# Side-chain chemistry of a minibinder against a YqgF/RNase H-like domain

A site that mixes exposed backbone, hydrophobic side chains and charges of both signs poses a difficult problem: a binder must cover the nonpolar surface while replacing the water it strips from polar groups. The site studied here spanned strands, helices and loops of a YqgF/RNase H-like domain-containing protein from Actinomycetota.

Target sequence: MNILSIDYGERYLGLAVYVTKSNTKFALKIVDTKKSDLIEVLKNVVSEYSISKVAIGYPIGLNNNPTRMSGLTDEFIKNILLNKLDIDVIKVDERMTSSVVTKSNKERIDDISALEILETYLSNV

Starting minibinder: DLFEKFKKIFDKQKKVEEEVYSKYPTLDKYLDVRYLFHYLLFQYEKNDGDLDLDDDEIFEDILERFLRIQGITDKKDIEFFREVLKRLREAR

Predicted complex (target, then binder):
Amino acid sequence: MNILSIDYGERYLGLAVYVTKSNTKFALKIVDTKKSDLIEVLKNVVSEYSISKVAIGYPIGLNNNPTRMSGLTDEFIKNILLNKLDIDVIKVDERMTSSVVTKSNKERIDDISALEILETYLSNV
Amino acid sequence: DLFEKFKKIFDKQKKVEEEVYSKYPTLDKYLDVRYLFHYLLFQYEKNDGDLDLDDDEIFEDILERFLRIQGITDKKDIEFFREVLKRLREAR
Repeated sequence: MNILSIDYGERYLGLAVYVTKSNTKFALKIVDTKKSDLIEVLKNVVSEYSISKVAIGYPIGLNNNPTRMSGLTDEFIKNILLNKLDIDVIKVDERMTSSVVTKSNKERIDDISALEILETYLSNV
Repeated sequence: DLFEKFKKIFDKQKKVEEEVYSKYPTLDKYLDVRYLFHYLLFQYEKNDGDLDLDDDEIFEDILERFLRIQGITDKKDIEFFREVLKRLREAR
């Protein structure tokens, strides 16, 4: 039973994986949805890594208010993860994750963010 | 035993990266050798330690699957990861 963690965004998704048998976690890739078919990428990852559950970062705004990204994440969960992939999904509150912000902004870190989401999920089990 | 060999190779990741990057100094940082190392560890565990990279068919299959998962289609990037995998095979 392996877990895929997702840092969801409208264009870029960060992916990380937990392999239960070896108790290892690692950043997997960053998906640019303008360059790749997101559904095909996710199906390949699920199949290749034998993924049984998705832990997805869930953004909550200031004062616990839902954000626009909260709604988009919910739509992604419903329409893609549940309907197209038929896979169990757990929301992970992104306010509980550690984050690293680079001053240069030259480098995307969505896969590292997905790894932080995964670490948050694993610490609660 | 083979599991310990992969752990040693993983610990040497920085040295392998430095050797390959000196040959390909213009590659972007997002080409991360650790993605390949993690994939190899996964394949090693999935196959119960029976991953023979000296077999050219297995070598090319592993490389092809990794490239597909990563969405890597650029020729220079493909050759970068092929070189890394070759060096891992020859490490000893």

The 92-residue binder initially engaged the target mainly through its third and fourth helices. Every mutation was made in the binder, and each mutant was compared with the parent, the best design up to that point. All structures and binding effects, however credible, were computed rather than measured.

## R34M + F42T + G71A

Binder R34 formed a salt bridge with target D111, F42 lay against target V19, E48 and Y49, and G71 grazed target K29. Predicted binding was weaker after the triple mutation. No reliable pose emerged; threonine may have been too small to replace the ring, but its effect was not isolated.

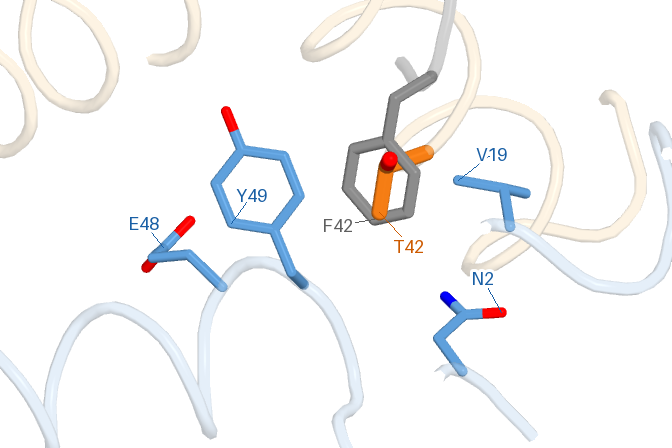
F42T near target V19, E48 and Y49, with the old side chain gray, the new one orange and target residues blue. The close-ups each come from a single predicted structure, whose polar contacts are dashed; the text counts only contacts that most of the models share.

## Y35W + Y39E + K46R

Binder Y35 covered target A27, L28 and K29 and hydrogen-bonded to target D111. Y39 contacted target E48 and Y49, while K46 brushed that same glutamate. The combination was predicted to be deleterious, and its binding mode was uncertain. Repulsion between the new glutamate and target E48 was one possible cause.

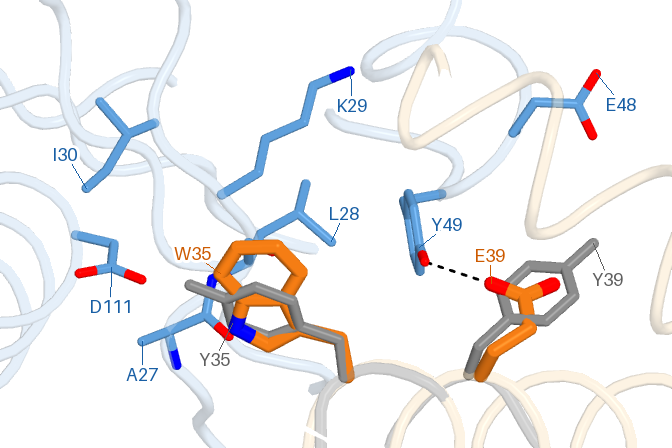
Y35W and Y39E with target A27, L28, K29, E48, Y49 and D111.

## K29H

The binder's own K29, in helix 3, had no persistent target contact. Histidine was predicted to be neutral and was not retained. It too lacked a partner, consistent with a position outside the interface.

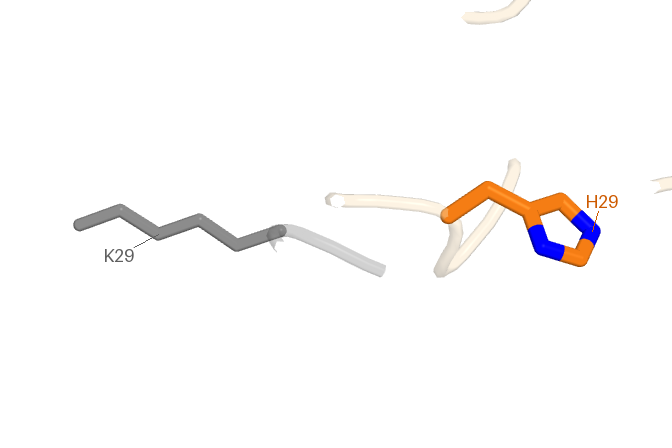
K29H, with the old binder overlaid on the new pose and no target residue nearby.

## Q70L

Binder Q70, in helix 4, hydrogen-bonded to the backbone of target L28 and, through its own backbone, to target K29. The leucine mutant was a poorer predicted binder and could not be placed confidently. Its nonpolar side chain may have left the target's strand backbone unsatisfied.

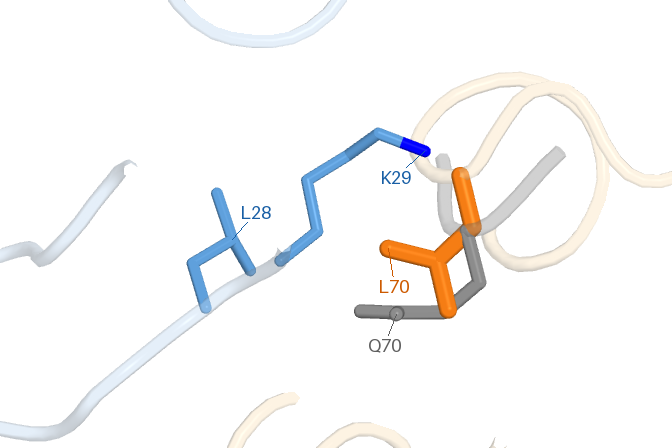
Q70L beside target L28 and K29.

## E45I

Binder E45, in helix 3, rested against target loop residue S22. Predicted affinity was higher with isoleucine, and this mutant became the parent. I45 kept the contact, although binder I69 lost a backbone hydrogen bond to target K29. An uncharged side chain was perhaps easier to desolvate against the loop.

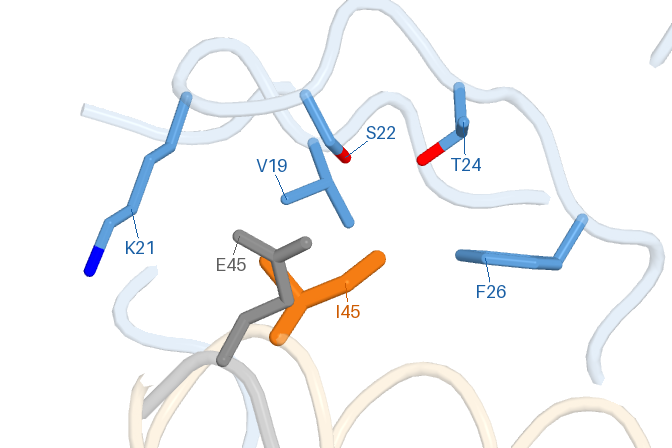
E45I near target K21, S22 and T24.

## Y35W + R65L

Binder Y35 linked the target's A27–K29 strand segment to target D111, and R65 formed a salt bridge with target E48. Replacing both made predicted binding much weaker. No dependable pose remained, possibly because both the tyrosine hydroxyl and the positive charge were gone.

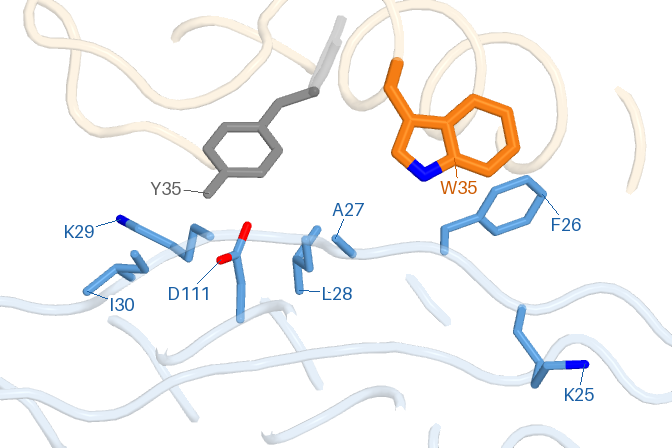
Y35W overlaid on the earlier pose, near target A27, L28, K29 and D111.

## R65Y

Binder R65, which lay against target E48 and paired with its charge, was next mutated alone. Tyrosine was predicted to be harmful. The complex was poorly defined, but the result suggested that a neutral ring could not replace this ion pair from helix 4.

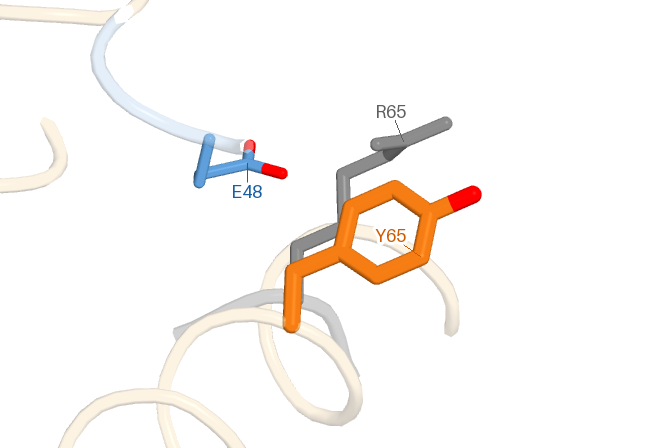
R65Y beside target E48.

## L41I + F42I + Q70M

Binder L41 had no stable contact, F42 covered target V19 and Y49, and Q70 hydrogen-bonded to target L28 and K29. This mutant was a far poorer predicted binder, with no trustworthy pose. Loss of the aromatic ring, the amide or both could have been responsible.

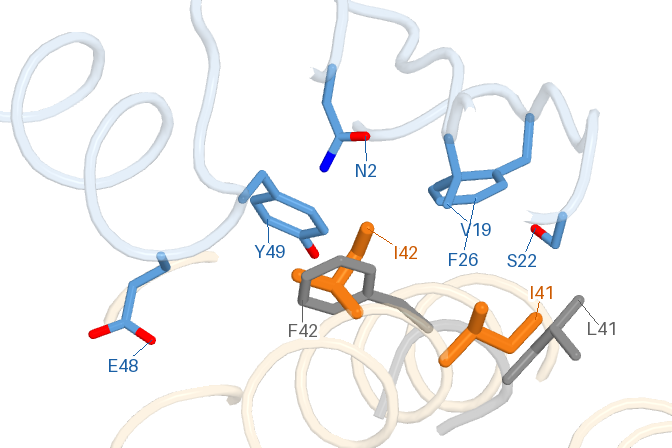
F42I and L41I near target V19, F26 and Y49.

## D48A

From a binder loop, D48 formed a salt bridge with target K21. Alanine lowered predicted affinity. It made no lasting target contact, suggesting that the ion pair had been useful.

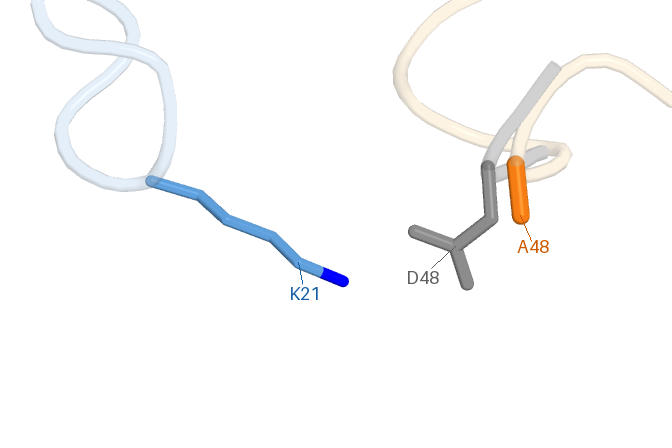
D48A near target K21.

## R34E + Y35T + H38F

Binder R34 and Y35 both engaged target D111, with Y35 also covering the strand; H38 touched target F26 and hydrogen-bonded to the backbone of target A27. Together, the mutations were predicted to be deleterious. In a shifted pose, E34 had no steady partner, T35 only skimmed the target, and F38 lay on target T24 and F26. New contacts, including a salt bridge from binder D32 to target R108, apparently did not repay the losses.

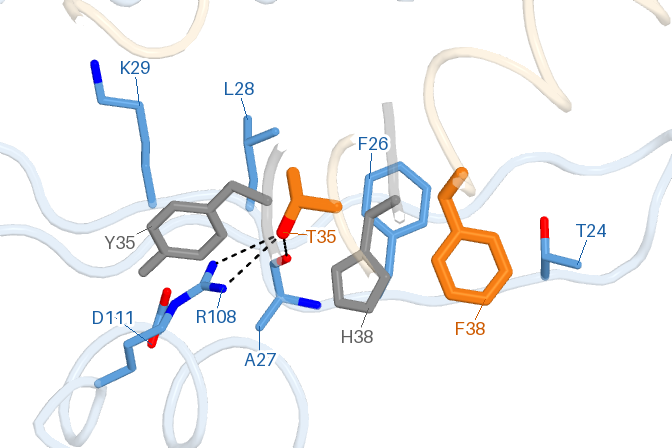
Y35T and H38F with target T24, F26, A27, L28 and D111.

## I45T

Binder I45 sat against target S22. Predicted binding was essentially unchanged with threonine, so isoleucine stayed. T45 touched target K21 and S22 and made a backbone hydrogen bond to the former. Small polar and larger nonpolar residues thus seemed equally acceptable, perhaps because both were uncharged and β-branched.

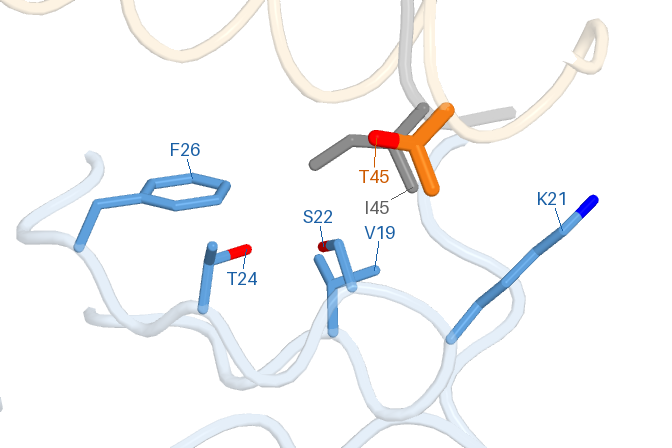
I45T near target K21, S22 and T24.

## K14P + Y39H

Binder K14, in helix 2, had no regular target partner, whereas Y39 hydrogen-bonded to target E48 and leaned on it and target Y49. The pair was predicted to be beneficial and was carried forward. H39 still touched target E48 but now hydrogen-bonded to target Y49, P14 gained no contact, and binder R34 lost its salt bridge. The smaller ring may have fitted better, although an indirect effect of proline could not be excluded.

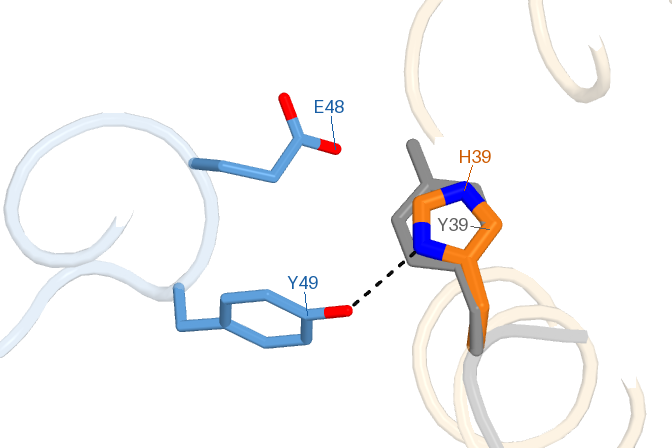
Y39H beside target E48 and Y49.

## F42W + D48E

Binder F42 nestled against target V19, E48 and Y49, and binder D48 paired with target K21. Predicted affinity was much lower when both were enlarged, and no convincing pose was found. Since aromaticity and charge were preserved, size or geometry probably mattered at one or both positions.

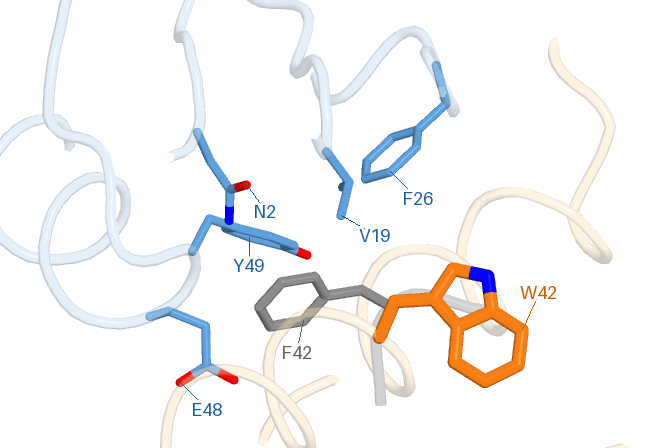
F42W overlaid on the earlier pose, near target V19, F26 and Y49.

## L41G + I69S

Binder L41 scarcely reached target T24, while I69 pressed against target helix residues N44, V45, E48 and Y49. These mutations were predicted to be very harmful, leaving the binder's placement unresolved. Serine plausibly sacrificed hydrophobic packing, and glycine may have destabilized helix 3.

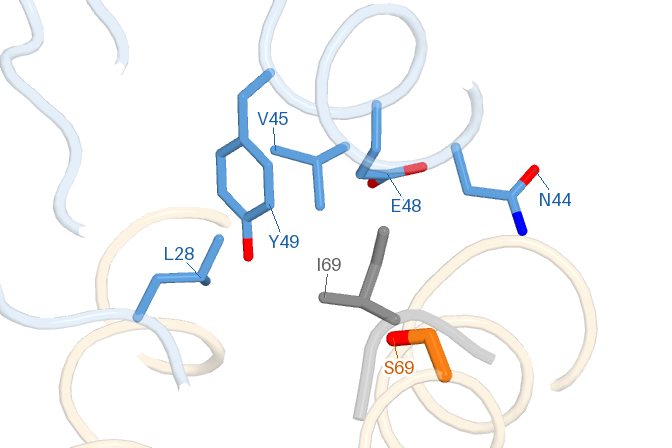
I69S overlaid on the earlier pose, near target N44, V45, E48 and Y49.

## F3Q + L31R + L85I

Binder F3, L31 and L85, in helices 1, 3 and 5, made no consistent target contacts. The triple mutant was a better predicted binder and became the parent. Q3 hydrogen-bonded to target T24, while R31 formed a salt bridge with target E107 and a hydrogen bond to the backbone of target R108. I85 remained uninvolved. The wider polar interface probably helped, though no single mutation could be credited.

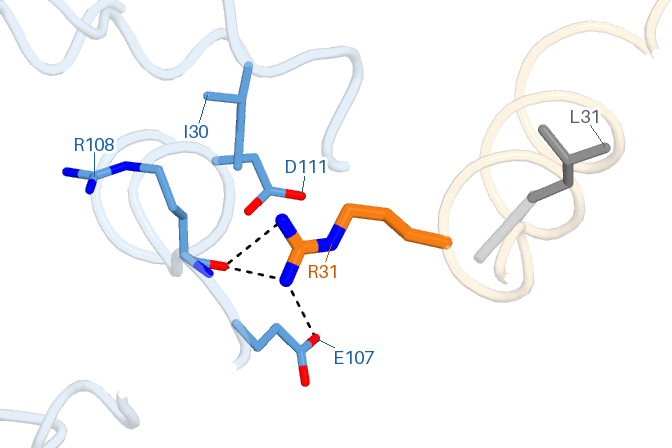
L31R near target I30, E107 and R108, with the old binder overlaid on the new pose.

## K75P

Binder K75, in helix 5, lacked a steady target partner. Proline was predicted to be harmless but offered no gain and was not kept. It made no contact either, and the loss of packing by binder R31 on target E107 and I45 on target T24 had no evident cost.

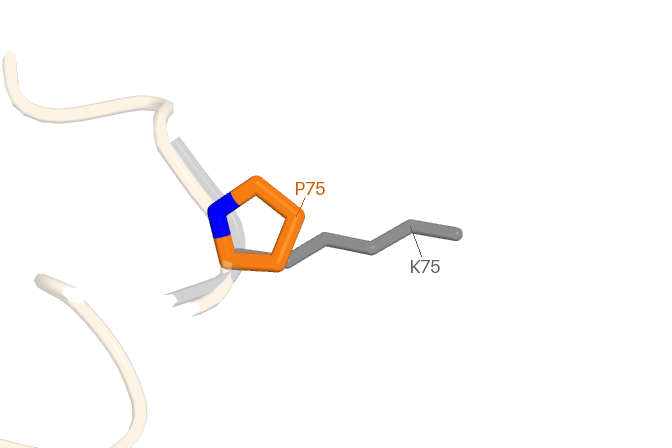
K75P, with no target residue close enough to draw.

## Y35M

Binder Y35, lying across target A27, L28 and K29 and hydrogen-bonded to target D111, was now changed alone. Predicted binding became much weaker. Methionine retained only the target A27 and L28 contacts, and binder Q3 and H38 lost their hydrogen bonds, although R31 gained a salt bridge to target D111. Tyrosine's combination of ring and hydroxyl appeared important, consistent with the earlier mutants containing tryptophan or threonine.

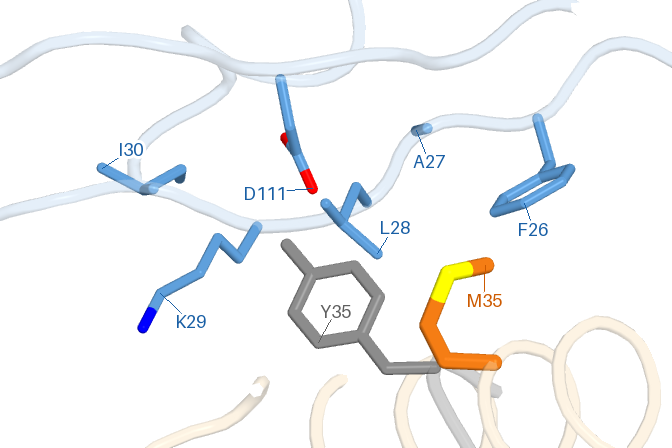
Y35M with target A27, L28, K29 and D111.

## D48Y

Binder D48 still formed its salt bridge with target K21. Tyrosine was predicted to be strongly deleterious, and no secure pose resulted. Like alanine it removed the charge, and its bulk may have added a further penalty.

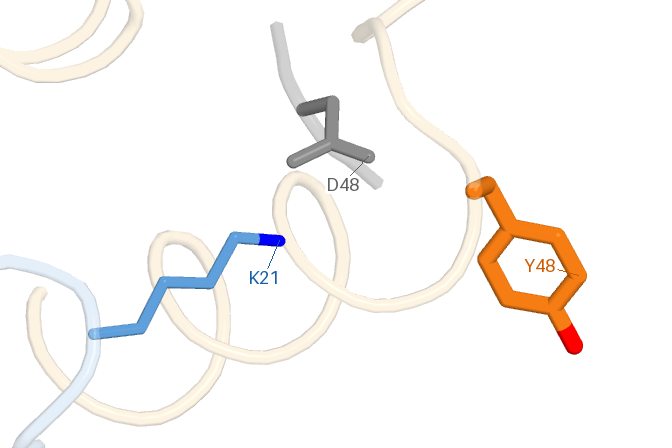
D48Y overlaid on the earlier pose, near target K21.

## H38N

Binder H38 rested on target F26 and hydrogen-bonded to the backbone of target A27. Asparagine was predicted to be helpful and was retained. N38 preserved both interactions, while binder R31 shifted its packing from target E107 to target I30 and I45 reached target K21. The compact amide may have allowed closer seating, but its own contacts did not explain the gain.

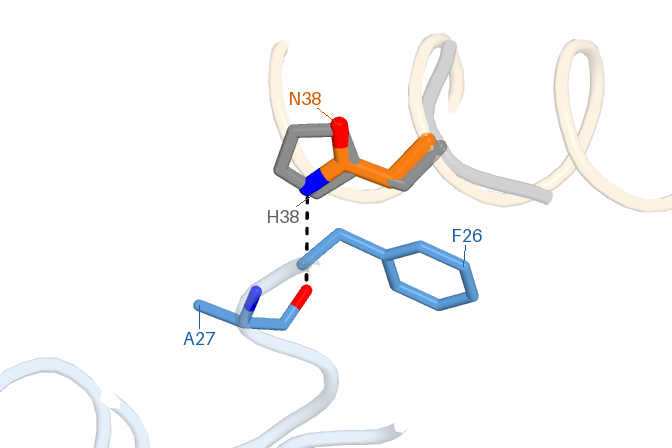
H38N beside target F26 and A27.

## F3Q + K14P + L31R + H38N + Y39H + E45I + L85I

The best design overall carried these mutations. Its predicted binding was much stronger than that of the starting design, and its interface was modelled with confidence.

Final sequence: DLQEKFKKIFDKQPKVEEEVYSKYPTLDKYRDVRYLFNHLLFQYIKNDGDLDLDDDEIFEDILERFLRIQGITDKKDIEFFREVIKRLREAR

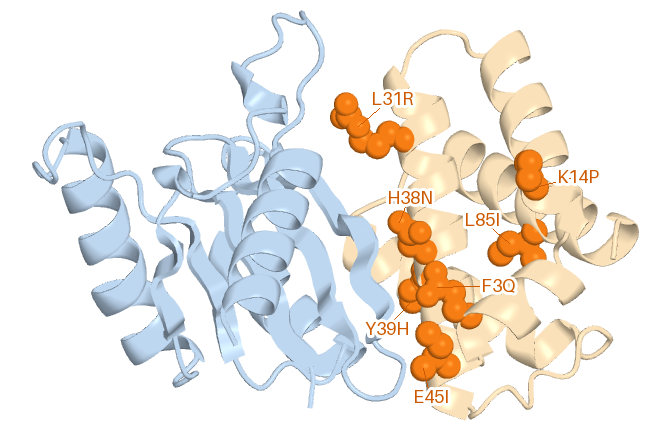
The final complex, with the target pale blue, the binder pale orange and side chains differing from the start as orange spheres.

Along the target's F26–K29 strand, the predictions favored hydrogen-bonding binder residues: tyrosine at 35, reaching target D111, asparagine at 38 and glutamine at 70. They also favored complementary charges, with arginine at 65 facing target E48 and aspartate at 48 facing target K21, and an uncharged isoleucine or threonine at 45.

Less directly, combined mutations supported phenylalanine at 42 and isoleucine at 69 for hydrophobic packing around target Y49, histidine at 39 for a hydrogen bond to it, and polar reach from binder Q3 and R31. The predictions argued against replacing binder Y35, removing the charges at 48 or 65, or making position 70 nonpolar and, more tentatively, against resizing F42 or shrinking I69.